Side-chain changes in a minibinder against a Deinococcus DUF4326 protein

The starting design was a 68-residue, three-helix minibinder that sat against a largely loop-built surface of a DUF4326 domain-containing protein from Deinococcus. All structures and binding effects described here were computed, and none was measured.

Target sequence: MSNIKIVNVRHWKGEEGWSGIYCGRGRAPHGMEAAGLGNPLKVGQGYTQGEAAAAYLPHLRKRCRTDTHERRTVLALARRYHAGENLALACWCSPKPCHCEAIQADVVGFAGRM

Starting binder sequence: NEGAIEIIKENRSIVESILRKNGVSFDKAMQQADKYIDEVYENADSSMSMEDFLTRFAMTAIRKMKAQ

Modelled complex:
Amino acid sequence: MSNIKIVNVRHWKGEEGWSGIYCGRGRAPHGMEAAGLGNPLKVGQGYTQGEAAAAYLPHLRKRCRTDTHERRTVLALARRYHAGENLALACWCSPKPCHCEAIQADVVGFAGRM
Amino acid sequence: NEGAIEIIKENRSIVESILRKNGVSFDKAMQQADKYIDEVYENADSSMSMEDFLTRFAMTAIRKMKAQ
């Protein structure tokens, strides 16, 4: 049975049997796969932490409607999850509201339709 | 904070460059790393990058060490 969870790079150094998927902006920490799914909505430019995370959901949903990097990445993760791979979505701010919540929801949603 | 400490060490040149411009020792900053990491994470957000984290850690260390 596959699993998916959100982890914070603050504490997570890798876990046997888990693929670390870095969902923050820029370069991934060592041992993690960069997803290119960083939240472009910056806190302090009219967004609070919760607002930036919440705004990512419609952003990601829109990107997934056409042939974008985001769609291709989410679908690839969904196929891996469906096939039994354990995915740790890594960010800088969990357990605070985090854009990885939107990613997790879309990955699980797409995997459920496979 | 073990993951964050490893990230800082893996990117020492970036962090140390910032610290040196402000007269702060990397080794001294790392002695208090947990404290400075905790403070960075009080304001962590979903838009952070690796570079943001490293910069905020270094600036926190500078601020705290110069306040003494």

The binder's N-terminus lay along target R10, H11 and K13, and its D38 formed a salt bridge with that arginine. Binder I7, Y41, M48, M50 and F53 gathered around target W92, while the loop between helices 2 and 3 reached target R25, V43 and Q49.

Due to Y41->F, the predicted interaction was reinforced. Both rings, in helix 2, rested against target R10 and W92, and the backbone hydrogen bond to target K96 persisted, while binder M50 gained contact with target A28. The site may have suited a ring with no hydroxyl to desolvate. This variant became the baseline.

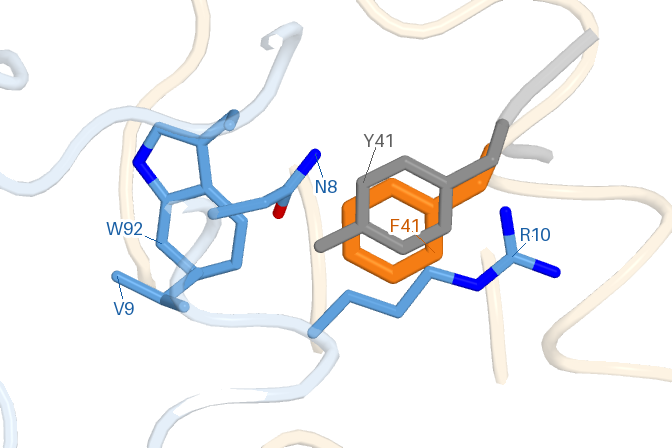
Y41->F, with the old side chain in gray, the new one in orange, and target N8, V9, R10 and W92 in blue. Dashes in these pictures mark polar contacts in a single prediction; only those that persist from model to model count as bonds in the text.

The S49->T variant was predicted to bind better. Threonine lay against target R25 as serine had, but the surrounding loop changed partners: binder S46 and S47 gave up target N39, H99 and K42 for hydrogen bonds to target Q49 and the V43 backbone. The branched side chain may have steadied this arrangement. T49 joined F41 in the baseline.

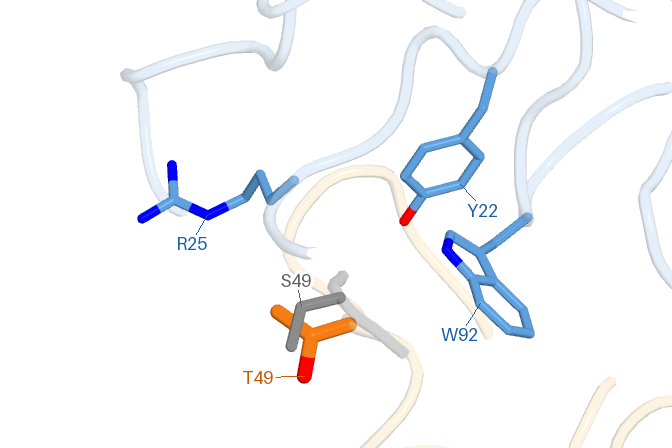
S49->T beside target Y22, R25 and W92.

With N43->A + F53->D, the modelled hold on the target became far looser. Binder position 43 only grazed target K96 in either form. At 53, a carboxylate replaced an aromatic ring against target W92, and binder M48 lost its backbone hydrogen bond to that tryptophan. Burying a charge there was the likelier cause, although it was not tested alone.

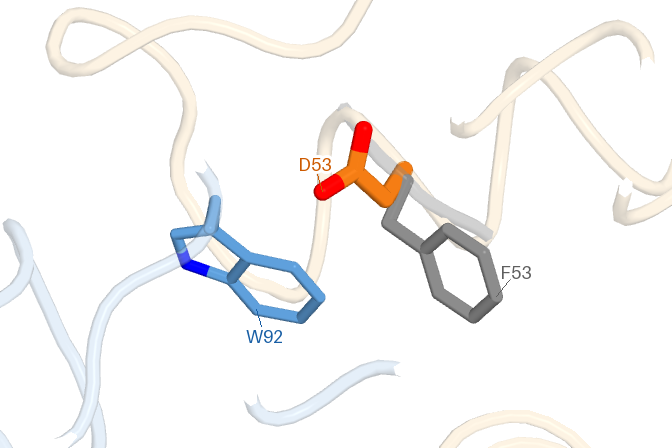
F53->D beside target W92.

As a result of I7->F + A44->M, predicted affinity was lost. F7 kept target V9 and P29 and added W92, while M44 exchanged a backbone hydrogen bond to target K96 for contact with the same tryptophan. Binder M48 no longer packed there, suggesting that the larger residues crowded an occupied site.

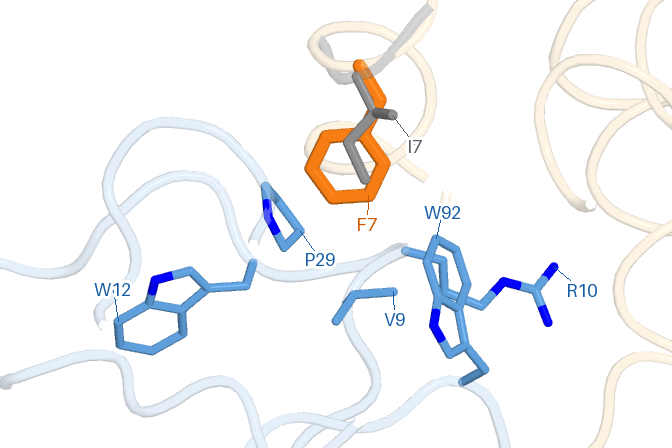
I7->F among target V9, R10, W12, P29 and W92.

Once I7->W + M50->D was in the sequence, computed affinity was much lower. W7 left target V9 and lay against target R27, P29 and H30. D50 lost target P29 and took over binder E51's salt bridge to R27. Either the bulky ring or the short, charged aspartate could have spoiled the nonpolar packing.

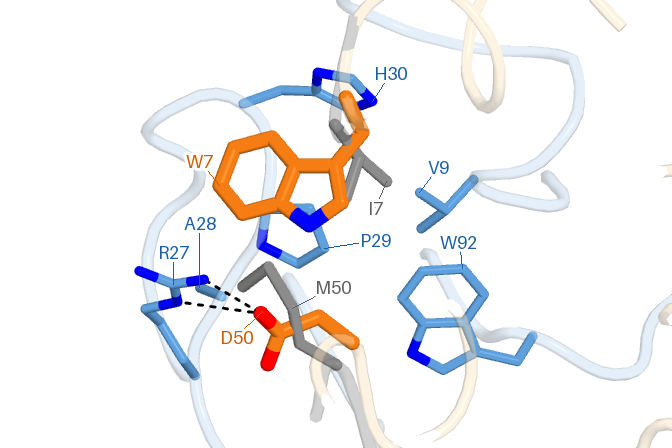
I7->W + M50->D with target V9, R27, P29, H30 and W92.

When D45->A + E51->G was introduced, the predicted verdict was impairment. A45 retained target V43 but not Q49, and G51 gave up the salt bridge to target R27. The missing polar contacts may have mattered, as may glycine's tendency to destabilize a helix.

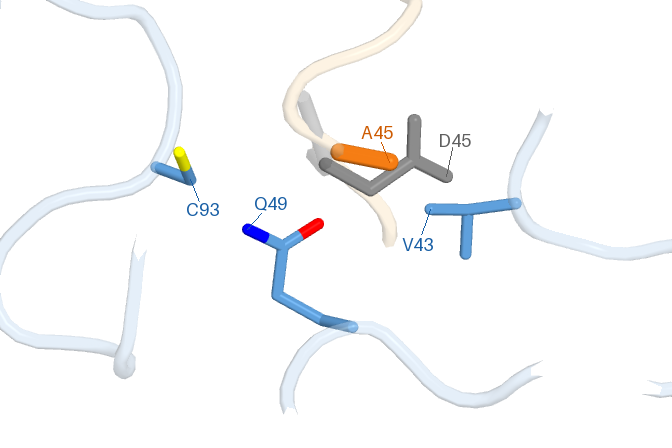
D45->A near target V43, Q49 and C93.

M50->E left the modelled interaction essentially undisturbed, and the baseline kept methionine. Glutamate lost target P29, stayed against target W92 and replaced binder E51 as the partner of target R27. An acid was thus tolerable here, implying that the earlier loss with D50 owed more to W7 or to aspartate's shorter reach.

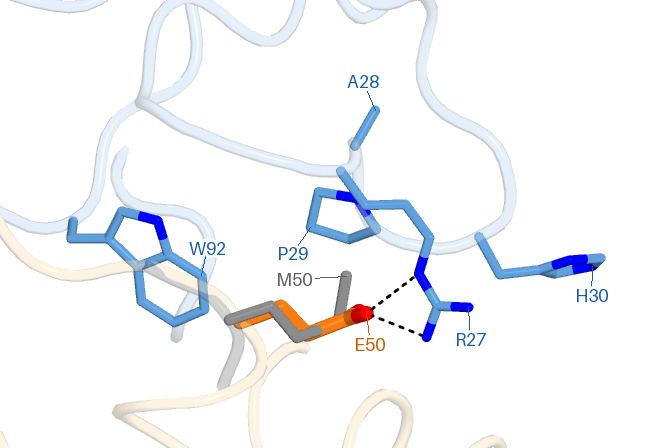
M50->E with target R27, A28, P29, H30 and W92.

The A4->W + D45->E variant was expected to bind far worse. Alanine had sat against target R10, bonded backbone to backbone. Tryptophan spread across target V9, R10, P29, H30 and W92, but binder N1 and G3 lost their hydrogen bonds to the target, and E45 lost target Q49. The added bulk plausibly pushed the N-terminus out of place.

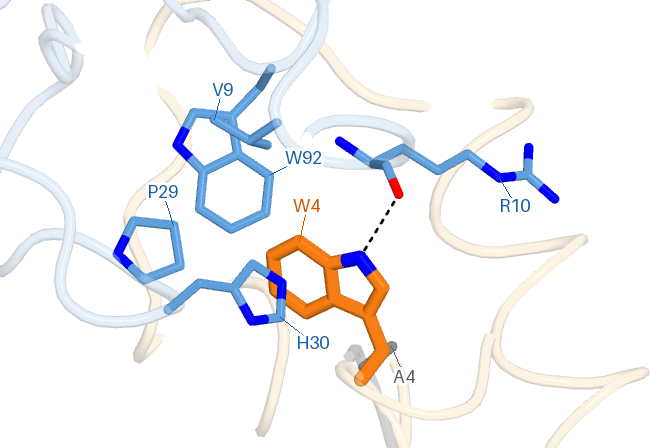
A4->W with target V9, R10, P29, H30 and W92, the old binder superimposed on the new pose.

With G3->P, the predicted hold was neither tighter nor looser. Proline lay along target R10, H11, W12 and K13, while the backbone hydrogen bonds from binder positions 1, 3 and 4 disappeared. Proline has no amide hydrogen to donate, and its packing seemingly offset the lost bonds. The baseline was unchanged.

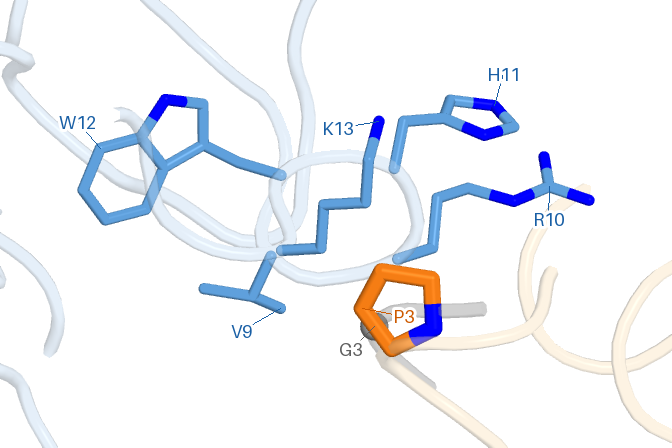
G3->P alongside target V9 through K13.

As a result of E42->Y, computed affinity was neither gained nor lost, and glutamate was retained. Both residues bonded to target K96 through the binder backbone, which probably explained the indifference to the side chain.

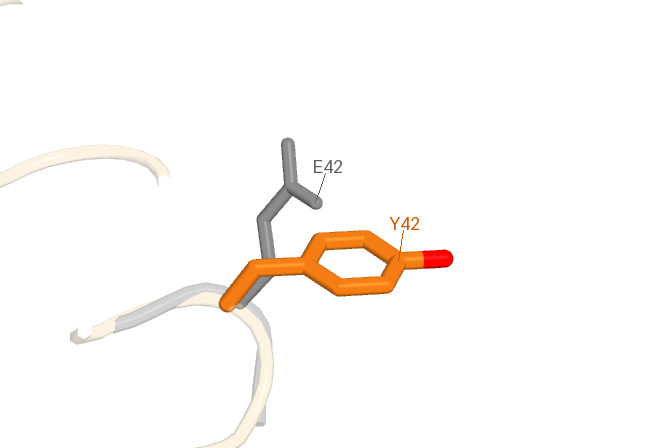
E42->Y, with no target residue near enough to be drawn.

Once A4->L + E42->M was in place, predicted affinity was far lower. Leucine touched target V9 and R10, but binder positions 1, 3 and 4 lost their backbone hydrogen bonds, and binder I7 lost V9. M42 only brushed target K96. Since position 42 had accepted tyrosine, suspicion fell on crowding at position 4.

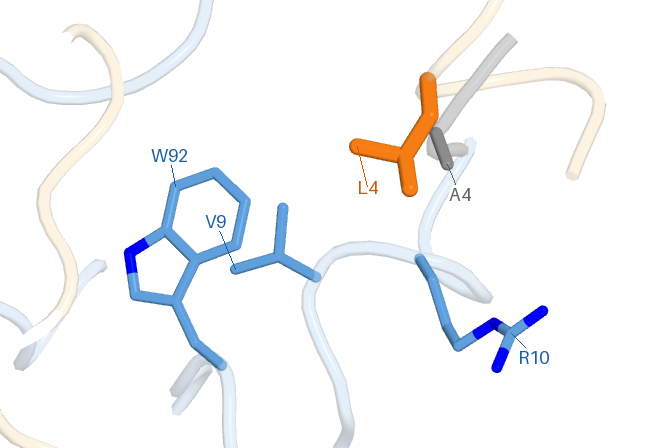
A4->L beside target V9, R10 and W92.

When A44->E + D45->T was introduced, modelled binding was impaired. E44 met target V43, while T45 left target V43 and Q49 to bond with the backbone of target W92. Hydrogen bonds from binder positions 42 and 44 to target K96, and from binder S46 to Q49, were lost, suggesting a less favorable seating of the loop.

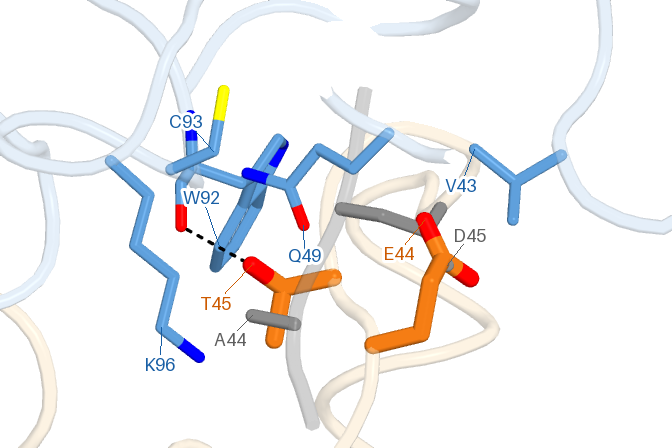
A44->E + D45->T with target V43, Q49, W92, C93 and K96.

Due to S46->Q + S47->V, the predicted interaction was severely undermined. Glutamine kept target Q49 and added target N39, A52 and H99. Valine, lacking a hydroxyl, lost the hydrogen bond to the target V43 backbone and leaned on target R25. The contacts alone did not explain so large a decline.

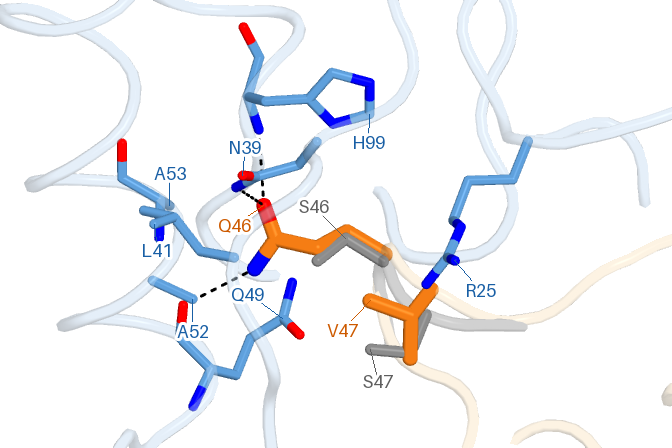
S46->Q + S47->V with target R25, N39, Q49, A52 and H99.

The S46->M + S47->T variant was predicted to bind much worse. Methionine lay among target N39, Q49, A52, A53 and H99, and threonine touched target R25 and V43, but both serine side-chain hydrogen bonds were gone. Together with the preceding pair, this suggested that at least one of these positions needed to stay small.

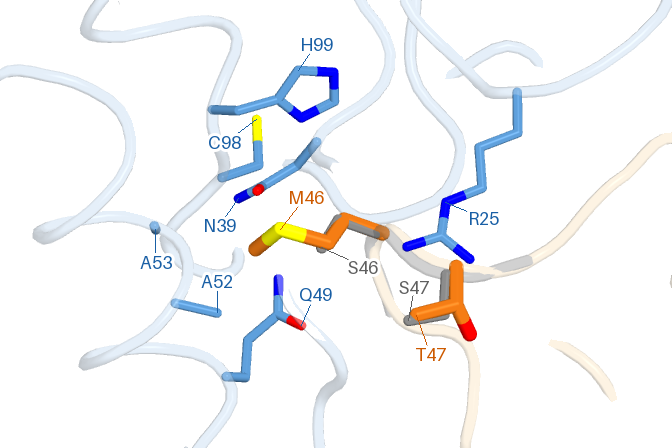
S46->M + S47->T with target R25, N39, Q49, A52, A53 and H99.

With E2->D, the computed hold stayed about the same. The shorter acid still touched target K13 but no longer formed a salt bridge with it, so that pairing apparently contributed little. The baseline stood.

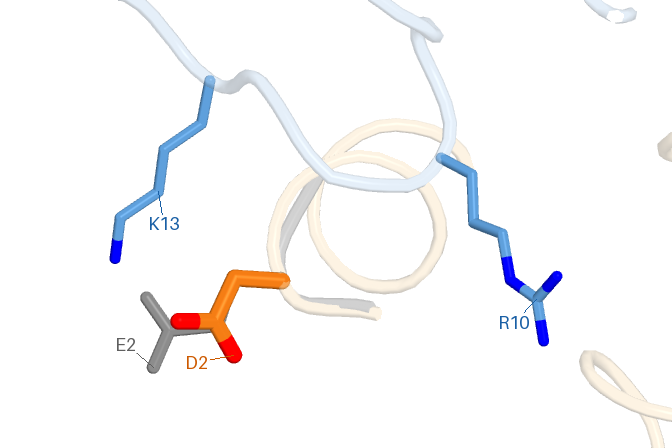
E2->D near target R10 and K13.

As a result of A4->Q + E51->W, predicted affinity fell sharply. Glutamine bonded to the target V9 backbone, but the backbone bonds from the binder's N-terminus to target R10 and H11 were lost. W51 forfeited the salt bridge to target R27 and found no lasting partner. Since the M50->E variant had a replacement bridge, it could not settle that cost, and either mutation may have contributed.

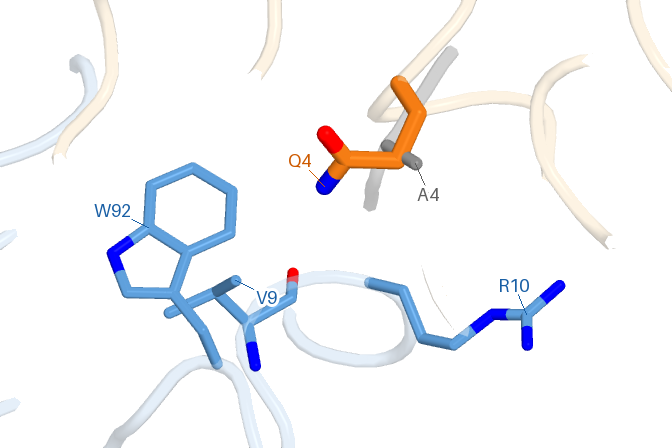
A4->Q beside target V9, R10 and W92.

Once E2->D + G3->P was in the sequence, predicted affinity was higher. D2 left target K13 and only skimmed target R10, while P3 covered target R10 through K13 at the expense of the N-terminal hydrogen bonds. In helix 2, binder I37 gained target R10, and binder F41 gained target N8 and V9. Neither mutation had helped alone, so together they may have let the binder settle more snugly. Both entered the baseline.

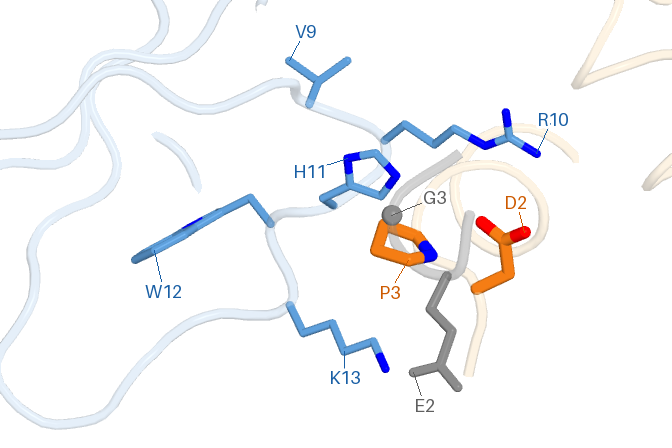
E2->D + G3->P alongside target V9 through K13.

When E10->S was introduced, the predicted verdict was no appreciable change. Glutamate had rested against target H30, whereas serine made no consistent contact, suggesting a peripheral position. The mutation was not kept.

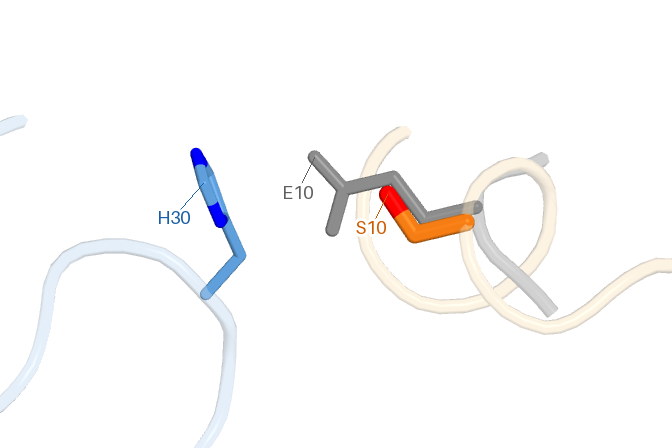
E10->S near target H30.

The best design overall carried E2->D + G3->P + Y41->F + S49->T. It was predicted to bind far better than the starting design, and its interface was modelled with confidence.

Final binder sequence: NDPAIEIIKENRSIVESILRKNGVSFDKAMQQADKYIDEVFENADSSMTMEDFLTRFAMTAIRKMKAQ

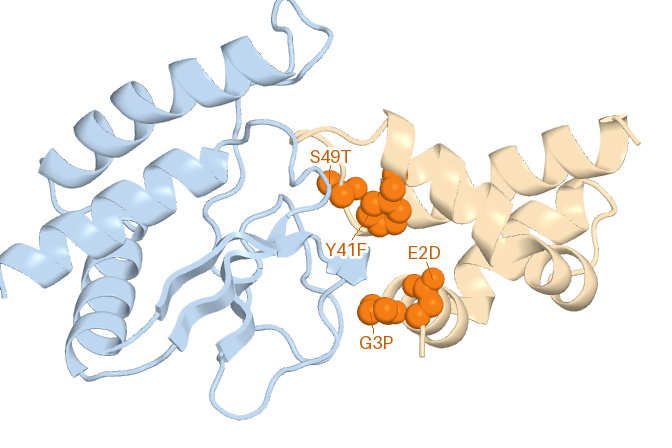
The final complex, with the target in pale blue, the binder in pale orange and the side chains that differ from the start as orange spheres.

The predictions favored a binder that surrounded target W92 and the nearby V9 and P29 with nonpolar side chains: phenylalanine at 41 and 53, isoleucine at 7, and methionine at 48 and 50, although 50 also accepted glutamate. Along target R10 to K13, they favored proline at 3 together with aspartate at 2, and a small alanine at 4. The binder loop fared best with A44, D45, serines at 46 and 47 bonding to target Q49 and V43, and threonine at 49. Binder D38 and E51 supplied acids for target R10 and R27, though neither was tested alone, while positions 10 and 42 each tolerated a substitution.

The changes to avoid, all inferred from paired mutations, were larger residues at 4, 7, 44, 46 and 47, aspartate at 53, and replacement of D45 or E51. Several bulky side chains touched more of the target in variants predicted to bind worse, so the fit of the existing packing appeared to matter more than added contact.